Student: The target is a UPF0033 domain-containing protein: MIEADEVLDVSGMVCPMPIFRVKHALSKMEAGKILKVIATDLGTKKDIPAWVKHNGDELLGMNEEGSKFIYLIKTRRKI

The starting antibody Fv is: VH: EVQLLESGGGLVQPGGSLRLSCAASGFTFSEDYMSWVRQAPGKGLEWVSSIDGDDTSTYYADSVKGRFTISRDNSKNTLYLQMNSLRAEDTAVYYCARIYKIFKNNTFEQHVWGQGTTVTVSS VL: QAVLTQPASLSASPGASASLTCTLRSGSNVGLYTIYWYQQKPGSPPQYLLRYHSNGYKQQGSGVPSRFSGSKDASANAGILLISGLQSEDEADYYCMILGVLHLVFGGGTKLTVL

Computed backbone of the complex, before any changes:
């Protein structure tokens, strides 16, 4: 079981707004930390993997719990 | 009043360079998602480049990647587009546009476009 | 295959309605996107009209008449701009746009003629 260091709830937001929030949260986290993202917009299933790949972070997993989508993102190591 | 004013267009030979400027007034666009959009004569709108409002992440259309650079100077409230290795197909009116305003936890959409500046790439 | 496809032209009579379509390419689902609409008259920059994601997430542009409205046709994988009560000043080019996380995409535009 992967434990998150931070949790970001973007429920009720519609793309691309969840991504701006995810980006902001990750920018404040130390490298190697894990962000749990809770979303409700189906568009995040496309946008979060695309952003994570572009930004060079690591998508550790995605899961669906009821009407919510749960993402685990590991921040890249900062130099 | 919120305004965007582009400048720096002109006639340039293929392979040449131009730097476009977009001066913003009536808002501090350092928090705004800013874009360059172009329109070739008689053609539709084509996205060129964008810069993120809360950091300096930049995005480019494939057709300009590696040749064009978007930047901004928050102290001058000015957005830039550096265009290198210009080609005839880059001939267009270039618009500066604001897409989103993100303020604290609120999002306001006051889409603002400048009047455009004309770039002509011709031998 | 273009990401967003719009018919090149459309004609309608004054007082009638025009339904302008913006179709996403196969492999994309219109339900995932907010569809933005712009009007452009000759010699002028584009003007924002409205955006539509769902009835719970939509916005009319400032000063845009209520006879302009947005919707989606899921079976056609398309965003729709409806202009009711057409007036002669509605003759213009109309562009749809989607805002992705990494880029913007415009449709090719539809020239609306009011005859």
């Amino acid at each position: 079981m992967i434990e998150a260091d931070e949790v970001l709830d973007v429920s009720g937001m519609v793309c691309p707004m969840p991504i701006f929030r995810v980006k902001h949260a990750l920018s404040k986290m130390e490298a190697g930390k894990i962000l749990k993202v809770i979303a409700t917009d189906l568009g995040t299933k496309k946008d979060i993997p695309a952003w994570v790949k572009h930004n060079g972070d690591e998508l550790l997993g995605m899961n669906e719990e009821g009407s919510k989508f749960i993402y685990l993102i590991k921040t890249r190591r900062k130099i | 009043e919120v305004q965007l004013l582009e400048s720096g267009g002109g006639l340039v030979q293929p392979g040449g360079s131009l730097r476009l400027s977009c001066a913003a007034s009536g808002f501090t666009f350092s928090e705004d998602y800013m874009s360059w959009v172009r329109q070739a004569p008689g053609k539709g709108l084509e996205w060129v480049s964008s810069i993120d409002g809360d950091d300096t992440s930049t995005y480019y259309a494939d057709s300009v990647k590696g040749r064009f650079t978007i930047s901004r100077d928050n102290s001058k409230n000015t957005l830039y587009l550096q265009m290198n290795s210009l080609r005839a197909e880059d001939t267009a009116v270039y618009y500066c546009a604001r897409i989103y305003k993100i303020f604290k936890n609120n999002t306001f959409e006051q889409h603002v476009w400048g009047q455009g500046t004309t770039v002509t790439v011709s031998s | 295959q273009a990401v967003l496809t719009q018919p090149a032209s459309l004609s309608a009579s004054p007082g009638a309605s025009a339904s302008l379509t913006c179709t996403l390419r196969s492999g994309s689902n219109v339900g995932l996107y907010t569809i933005y609409w712009y009007q452009q008259k000759p010699g002028s920059p584009p003007q924002y009209l409205l955006r539509y994601h769902s009835n719970g997430y939509k916005q009319q542009g400032s000063g845009v008449p209520s006879r302009f409205s947005g919707s989606k046709d899921a079976s056609a994988n398309a965003g729709i701009l409806l202009i009711s009560g057409l007036q002669s000043e509605d003759e213009a080019d109309y562009y749809c746009m989607i805002l992705g996380v990494l880029h913007l995409v415009f449709g090719g535009g539809t020239k609306l003629t009011v005859l």

Tutor: Every structure and outcome here comes from prediction, with nothing measured.

Student: Numbering each chain sequentially, the first candidate is heavy-chain Y100T + light-chain Y33T. Heavy-chain Tyr100 rests against target Met17 and Phe20, while light-chain Tyr33 has no consistent contact. What happens?

Tutor: It scores below the start, which remains our baseline, the best design so far. No reliable pose emerges. Threonine may cover that hydrophobic patch poorly, but the two replacements cannot be judged separately.

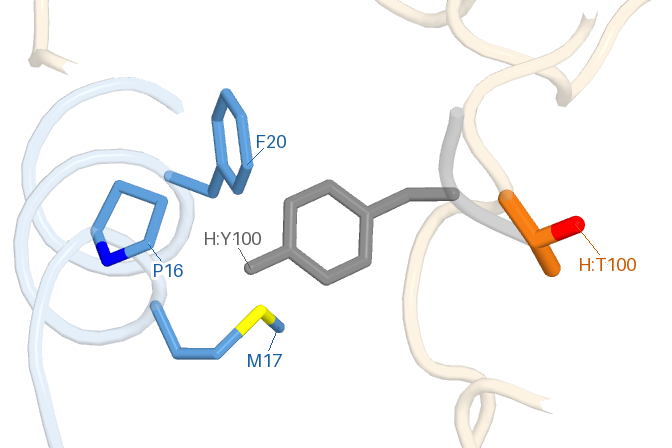
Heavy-chain Y100T is overlaid on the baseline pose near target Pro16, Met17 and Phe20, with the old side chain gray, the new orange and target residues blue. Dashes in these pictures mark polar contacts in a single prediction; a bond that most other predictions lack is treated as absent in the text.

Student: What about light-chain Y57L? This CDR-L2 tyrosine lies against target Val14.

Tutor: Predicted affinity falls, and the binder's placement becomes uncertain. Leucine is also hydrophobic, so the ring's reach or flat shape may be what suits this target loop.

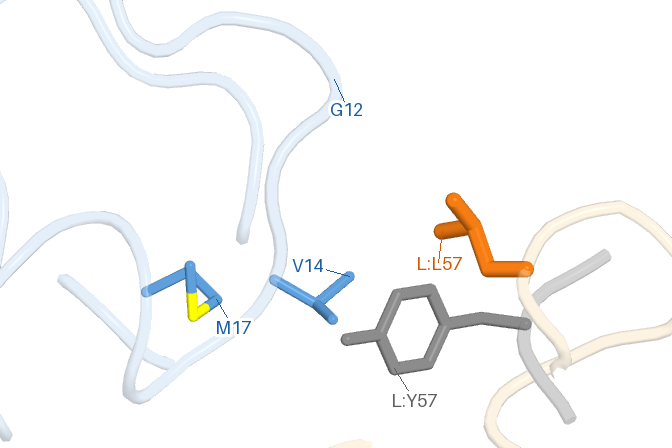
Light-chain Y57L is shown with target Gly12, Val14 and Met17.

Student: Light-chain Thr34 only grazes target Val14 and Cys15. How does T34S fare?

Tutor: It scores about level, so threonine stays. Serine brushes the same residues and keeps the hydroxyl, suggesting that the methyl group adds little.

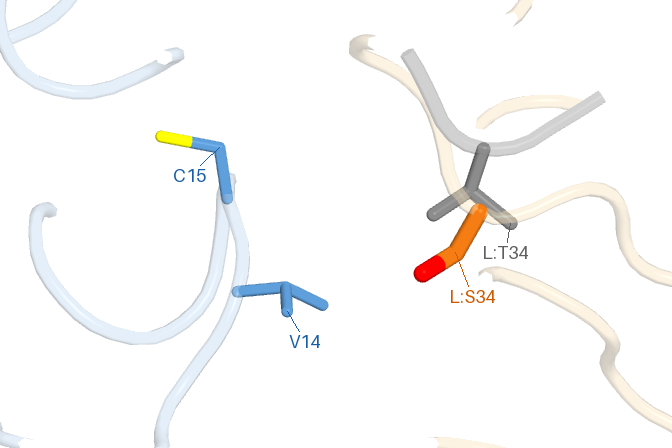
Light-chain T34S appears beside target Val14 and Cys15.

Student: And light-chain Y57M, again replacing the ring against target Val14?

Tutor: That is computed to be strongly unfavorable, with no dependable pose. Neither flexible methionine nor branched leucine substitutes for tyrosine, so hydrophobicity alone seems insufficient.

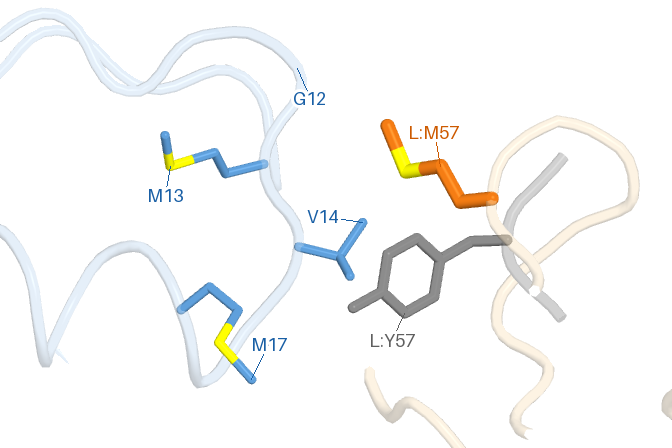
Light-chain Y57M is drawn with target Gly12, Met13, Val14 and Met17.

Student: Heavy-chain Tyr33, in CDR-H1, leans on target Phe20. What does Y33V do?

Tutor: Predicted affinity is essentially unchanged, and the baseline stands. The shorter valine makes no lasting contact, so this ring's packing appears dispensable here.

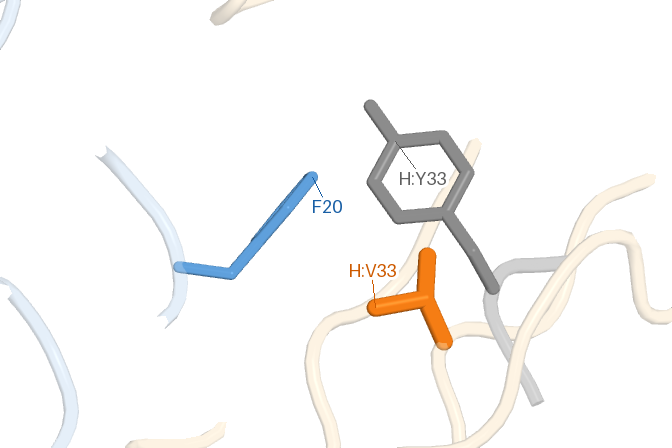
Heavy-chain Y33V is shown with target Phe20.

Student: Heavy-chain Tyr59 hydrogen-bonds to target Lys23 and touches target His54. How about Y59H?

Tutor: The candidate scores below the baseline and cannot be placed reliably. Histidine can form hydrogen bonds too, but may be too short to reach both partners.

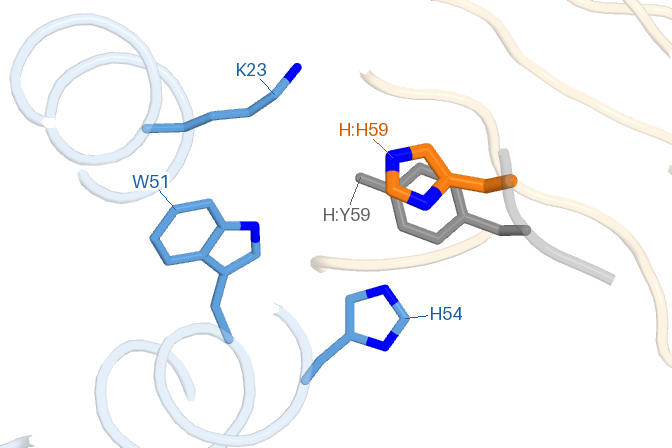
Heavy-chain Y59H appears with target Lys23, Trp51 and His54.

Student: Next is heavy-chain D54W + light-chain V101D. The aspartate skims target Lys23, and the valine nestles against target Ile19 and Trp51.

Tutor: Predicted affinity falls sharply, leaving no trustworthy pose. Burying a charge against hydrophobic helix residues is probably costly, though the bulky new tryptophan could also contribute.

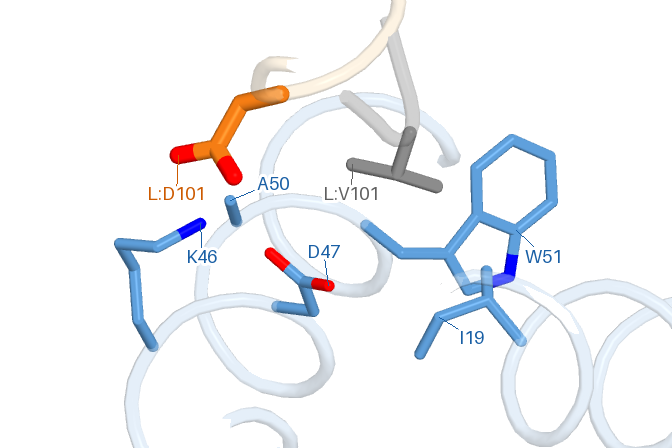
Light-chain V101D is overlaid on the baseline pose near target Ile19, Asp47 and Trp51.

Student: What of heavy-chain Y33L + light-chain L102Q? The tyrosine contacts target Phe20, and the leucine target His54.

Tutor: Together they score far below the baseline, with the pose unresolved. Since valine is tolerated at heavy-chain position 33, suspicion falls on the polar glutamine, but this pair does not isolate it.

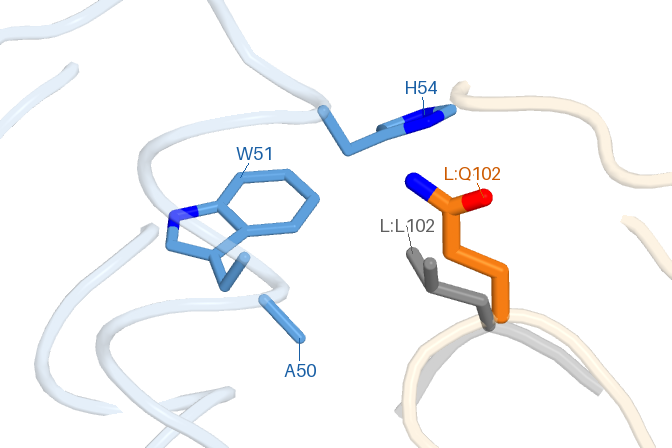
Light-chain L102Q is laid onto the baseline pose beside target Ala50, Trp51 and His54.

Student: Light-chain His53 sits against target Val14. What follows from H53L?

Tutor: A large drop in predicted affinity. Without a credible pose the reason is uncertain, but leucine may lack the flat shape or polarity this site needs.

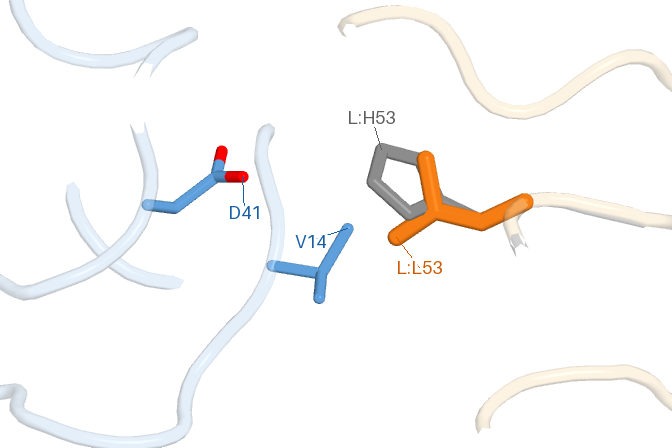
Light-chain H53L is overlaid on the baseline pose near target Val14 and Asp41.

Student: And light-chain Y33E + Y57M? The first tyrosine has no regular partner, while the second meets target Val14.

Tutor: The pair is computed to be highly unfavorable and yields no clear pose. Light-chain Y57M alone already does comparable damage, so we learn little about the glutamate.

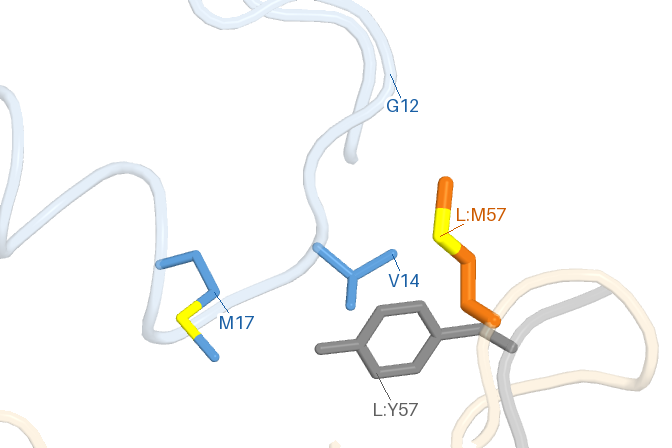
Light-chain Y57M is shown with target Gly12, Val14 and Met17.

Student: In CDR-H3, consider heavy-chain K101I + I102D. The lysine has no stable contact, and the isoleucine rests on target Met17 and Phe20.

Tutor: Predicted affinity rises, making this the new baseline. The pose shifts: heavy-chain Ile101 takes over target Met17 and Phe20, while heavy-chain Asp102 has no persistent partner. Heavy-chain Phe103 gains packing against target Arg21, light-chain Leu99 reaches target Phe20, and light-chain Thr34 hydrogen-bonds to the backbone of target Cys15. Moving the hydrophobic side chain one position may seat the binder better, though neither replacement can take sole credit.

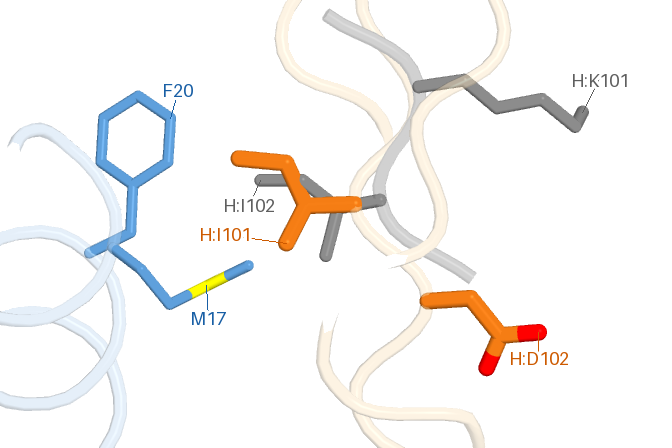
Heavy-chain K101I + I102D is drawn with target Met17 and Phe20.

Student: Light-chain Gly100, in CDR-L3, makes no consistent contact. What does G100D bring?

Tutor: It scores above the baseline and is carried forward. The aspartate forms a salt bridge with target Lys46, which probably outweighs repulsion from nearby target Asp47. Heavy-chain Asp52 gains packing with target Lys23, and light-chain Leu32 with target Gly43, while light-chain Val101 trades target Ile19 for Ala50. Heavy-chain Ser57 loses contact with target Trp51, and heavy-chain Tyr59 loses its hydrogen bond to target Lys23.

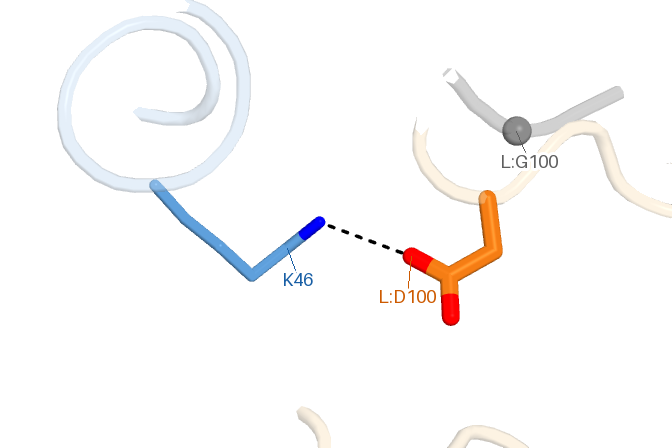
Light-chain G100D appears beside target Lys46.

Student: Light-chain Leu102 now lies against target Ile19, Phe20 and Trp51. How does L102Q do alone?

Tutor: Predicted affinity falls steeply, and no convincing pose remains. Glutamine's amide probably cannot replace leucine's nonpolar packing between these target helices.

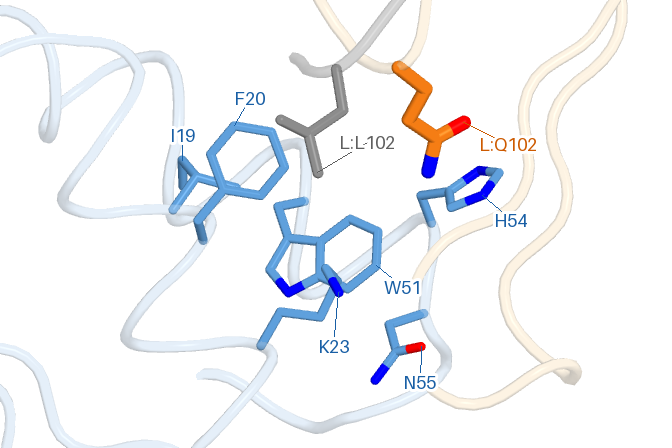
Light-chain L102Q is laid onto the baseline pose near target Ile19, Phe20, Lys23 and Trp51.

Student: What about heavy-chain T56G, where the CDR-H2 threonine has no sustained contact?

Tutor: It is computed to be favorable and joins the baseline. Glycine makes no lasting contact either, but heavy-chain Asp54 now touches and hydrogen-bonds to target His24, and heavy-chain Asp55 forms a salt bridge with target Lys23. Glycine's backbone freedom may let the loop turn its acidic residues toward that helix.

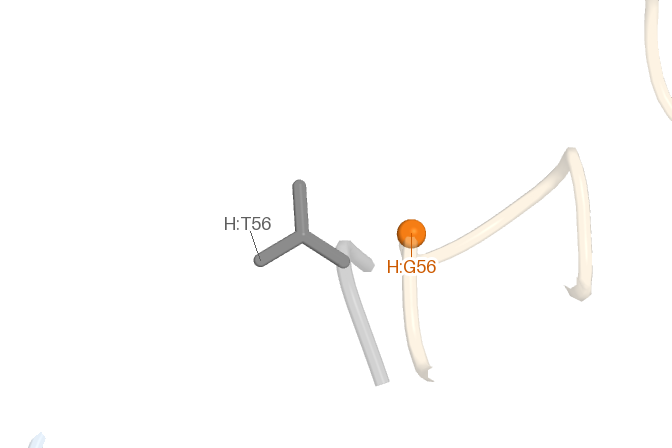
Heavy-chain T56G is shown with no target residue close enough to draw.

Student: Light-chain Val101 contacts target Ala50 and Trp51. What happens with V101A?

Tutor: Predicted affinity holds roughly steady, so valine stays. Alanine gives up those contacts, suggesting that they contribute little in this baseline.

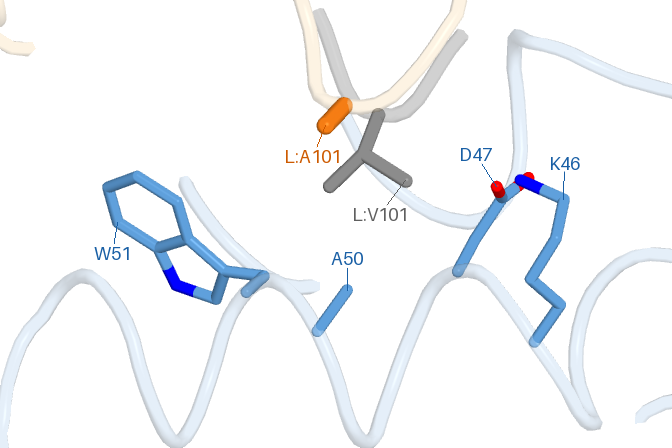
Light-chain V101A appears with target Lys46, Asp47, Ala50 and Trp51.

Student: Which design comes out best overall?

Tutor: The one carrying heavy-chain T56G + K101I + I102D and light-chain G100D. It scores far above the start, with a confidently predicted interface. Its sequence is: VH: EVQLLESGGGLVQPGGSLRLSCAASGFTFSEDYMSWVRQAPGKGLEWVSSIDGDDGSTYYADSVKGRFTISRDNSKNTLYLQMNSLRAEDTAVYYCARIYIDFKNNTFEQHVWGQGTTVTVSS VL: QAVLTQPASLSASPGASASLTCTLRSGSNVGLYTIYWYQQKPGSPPQYLLRYHSNGYKQQGSGVPSRFSGSKDASANAGILLISGLQSEDEADYYCMILDVLHLVFGGGTKLTVL

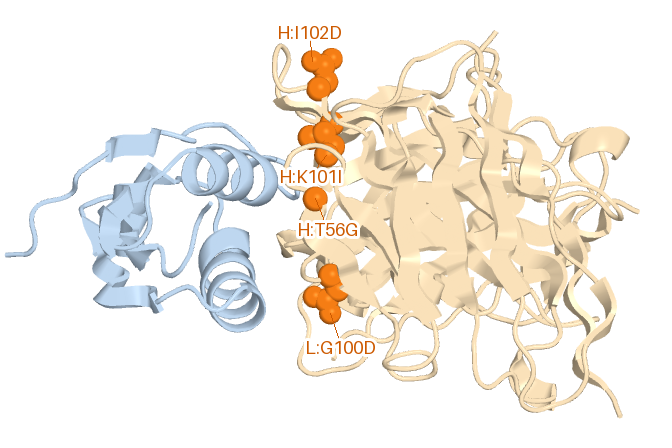
The whole final complex shows the target in pale blue, the binder in pale orange and side chains that differ from the start as orange spheres.

Student: So what does this target want from a binder?

Tutor: The predictions favor a hydrophobic center with polar partners around it. Heavy-chain Ile101 and Phe103 cover target Met17 and Phe20, while light-chain Leu102 supplies nonpolar packing against target Phe20 and Trp51. At target Val14, the rings of light-chain His53 and Tyr57 are preferred over the nonaromatic replacements tried.

Acidic side chains suit the target's lysines: heavy-chain Asp52 and Asp55 pair with target Lys23, and light-chain Asp100 with target Lys46. Glycine at heavy-chain position 56 seems to help arrange the acidic loop, and heavy-chain Tyr59, hydrogen-bonded to target Lys23 again in the final model, is favored over histidine.

Smaller residues are tolerated, without gain, at heavy-chain position 33 and light-chain positions 34 and 101 in the baselines where they are tried. The predictions argue most clearly against removing the rings beside target Val14 or putting polar glutamine at light-chain position 102.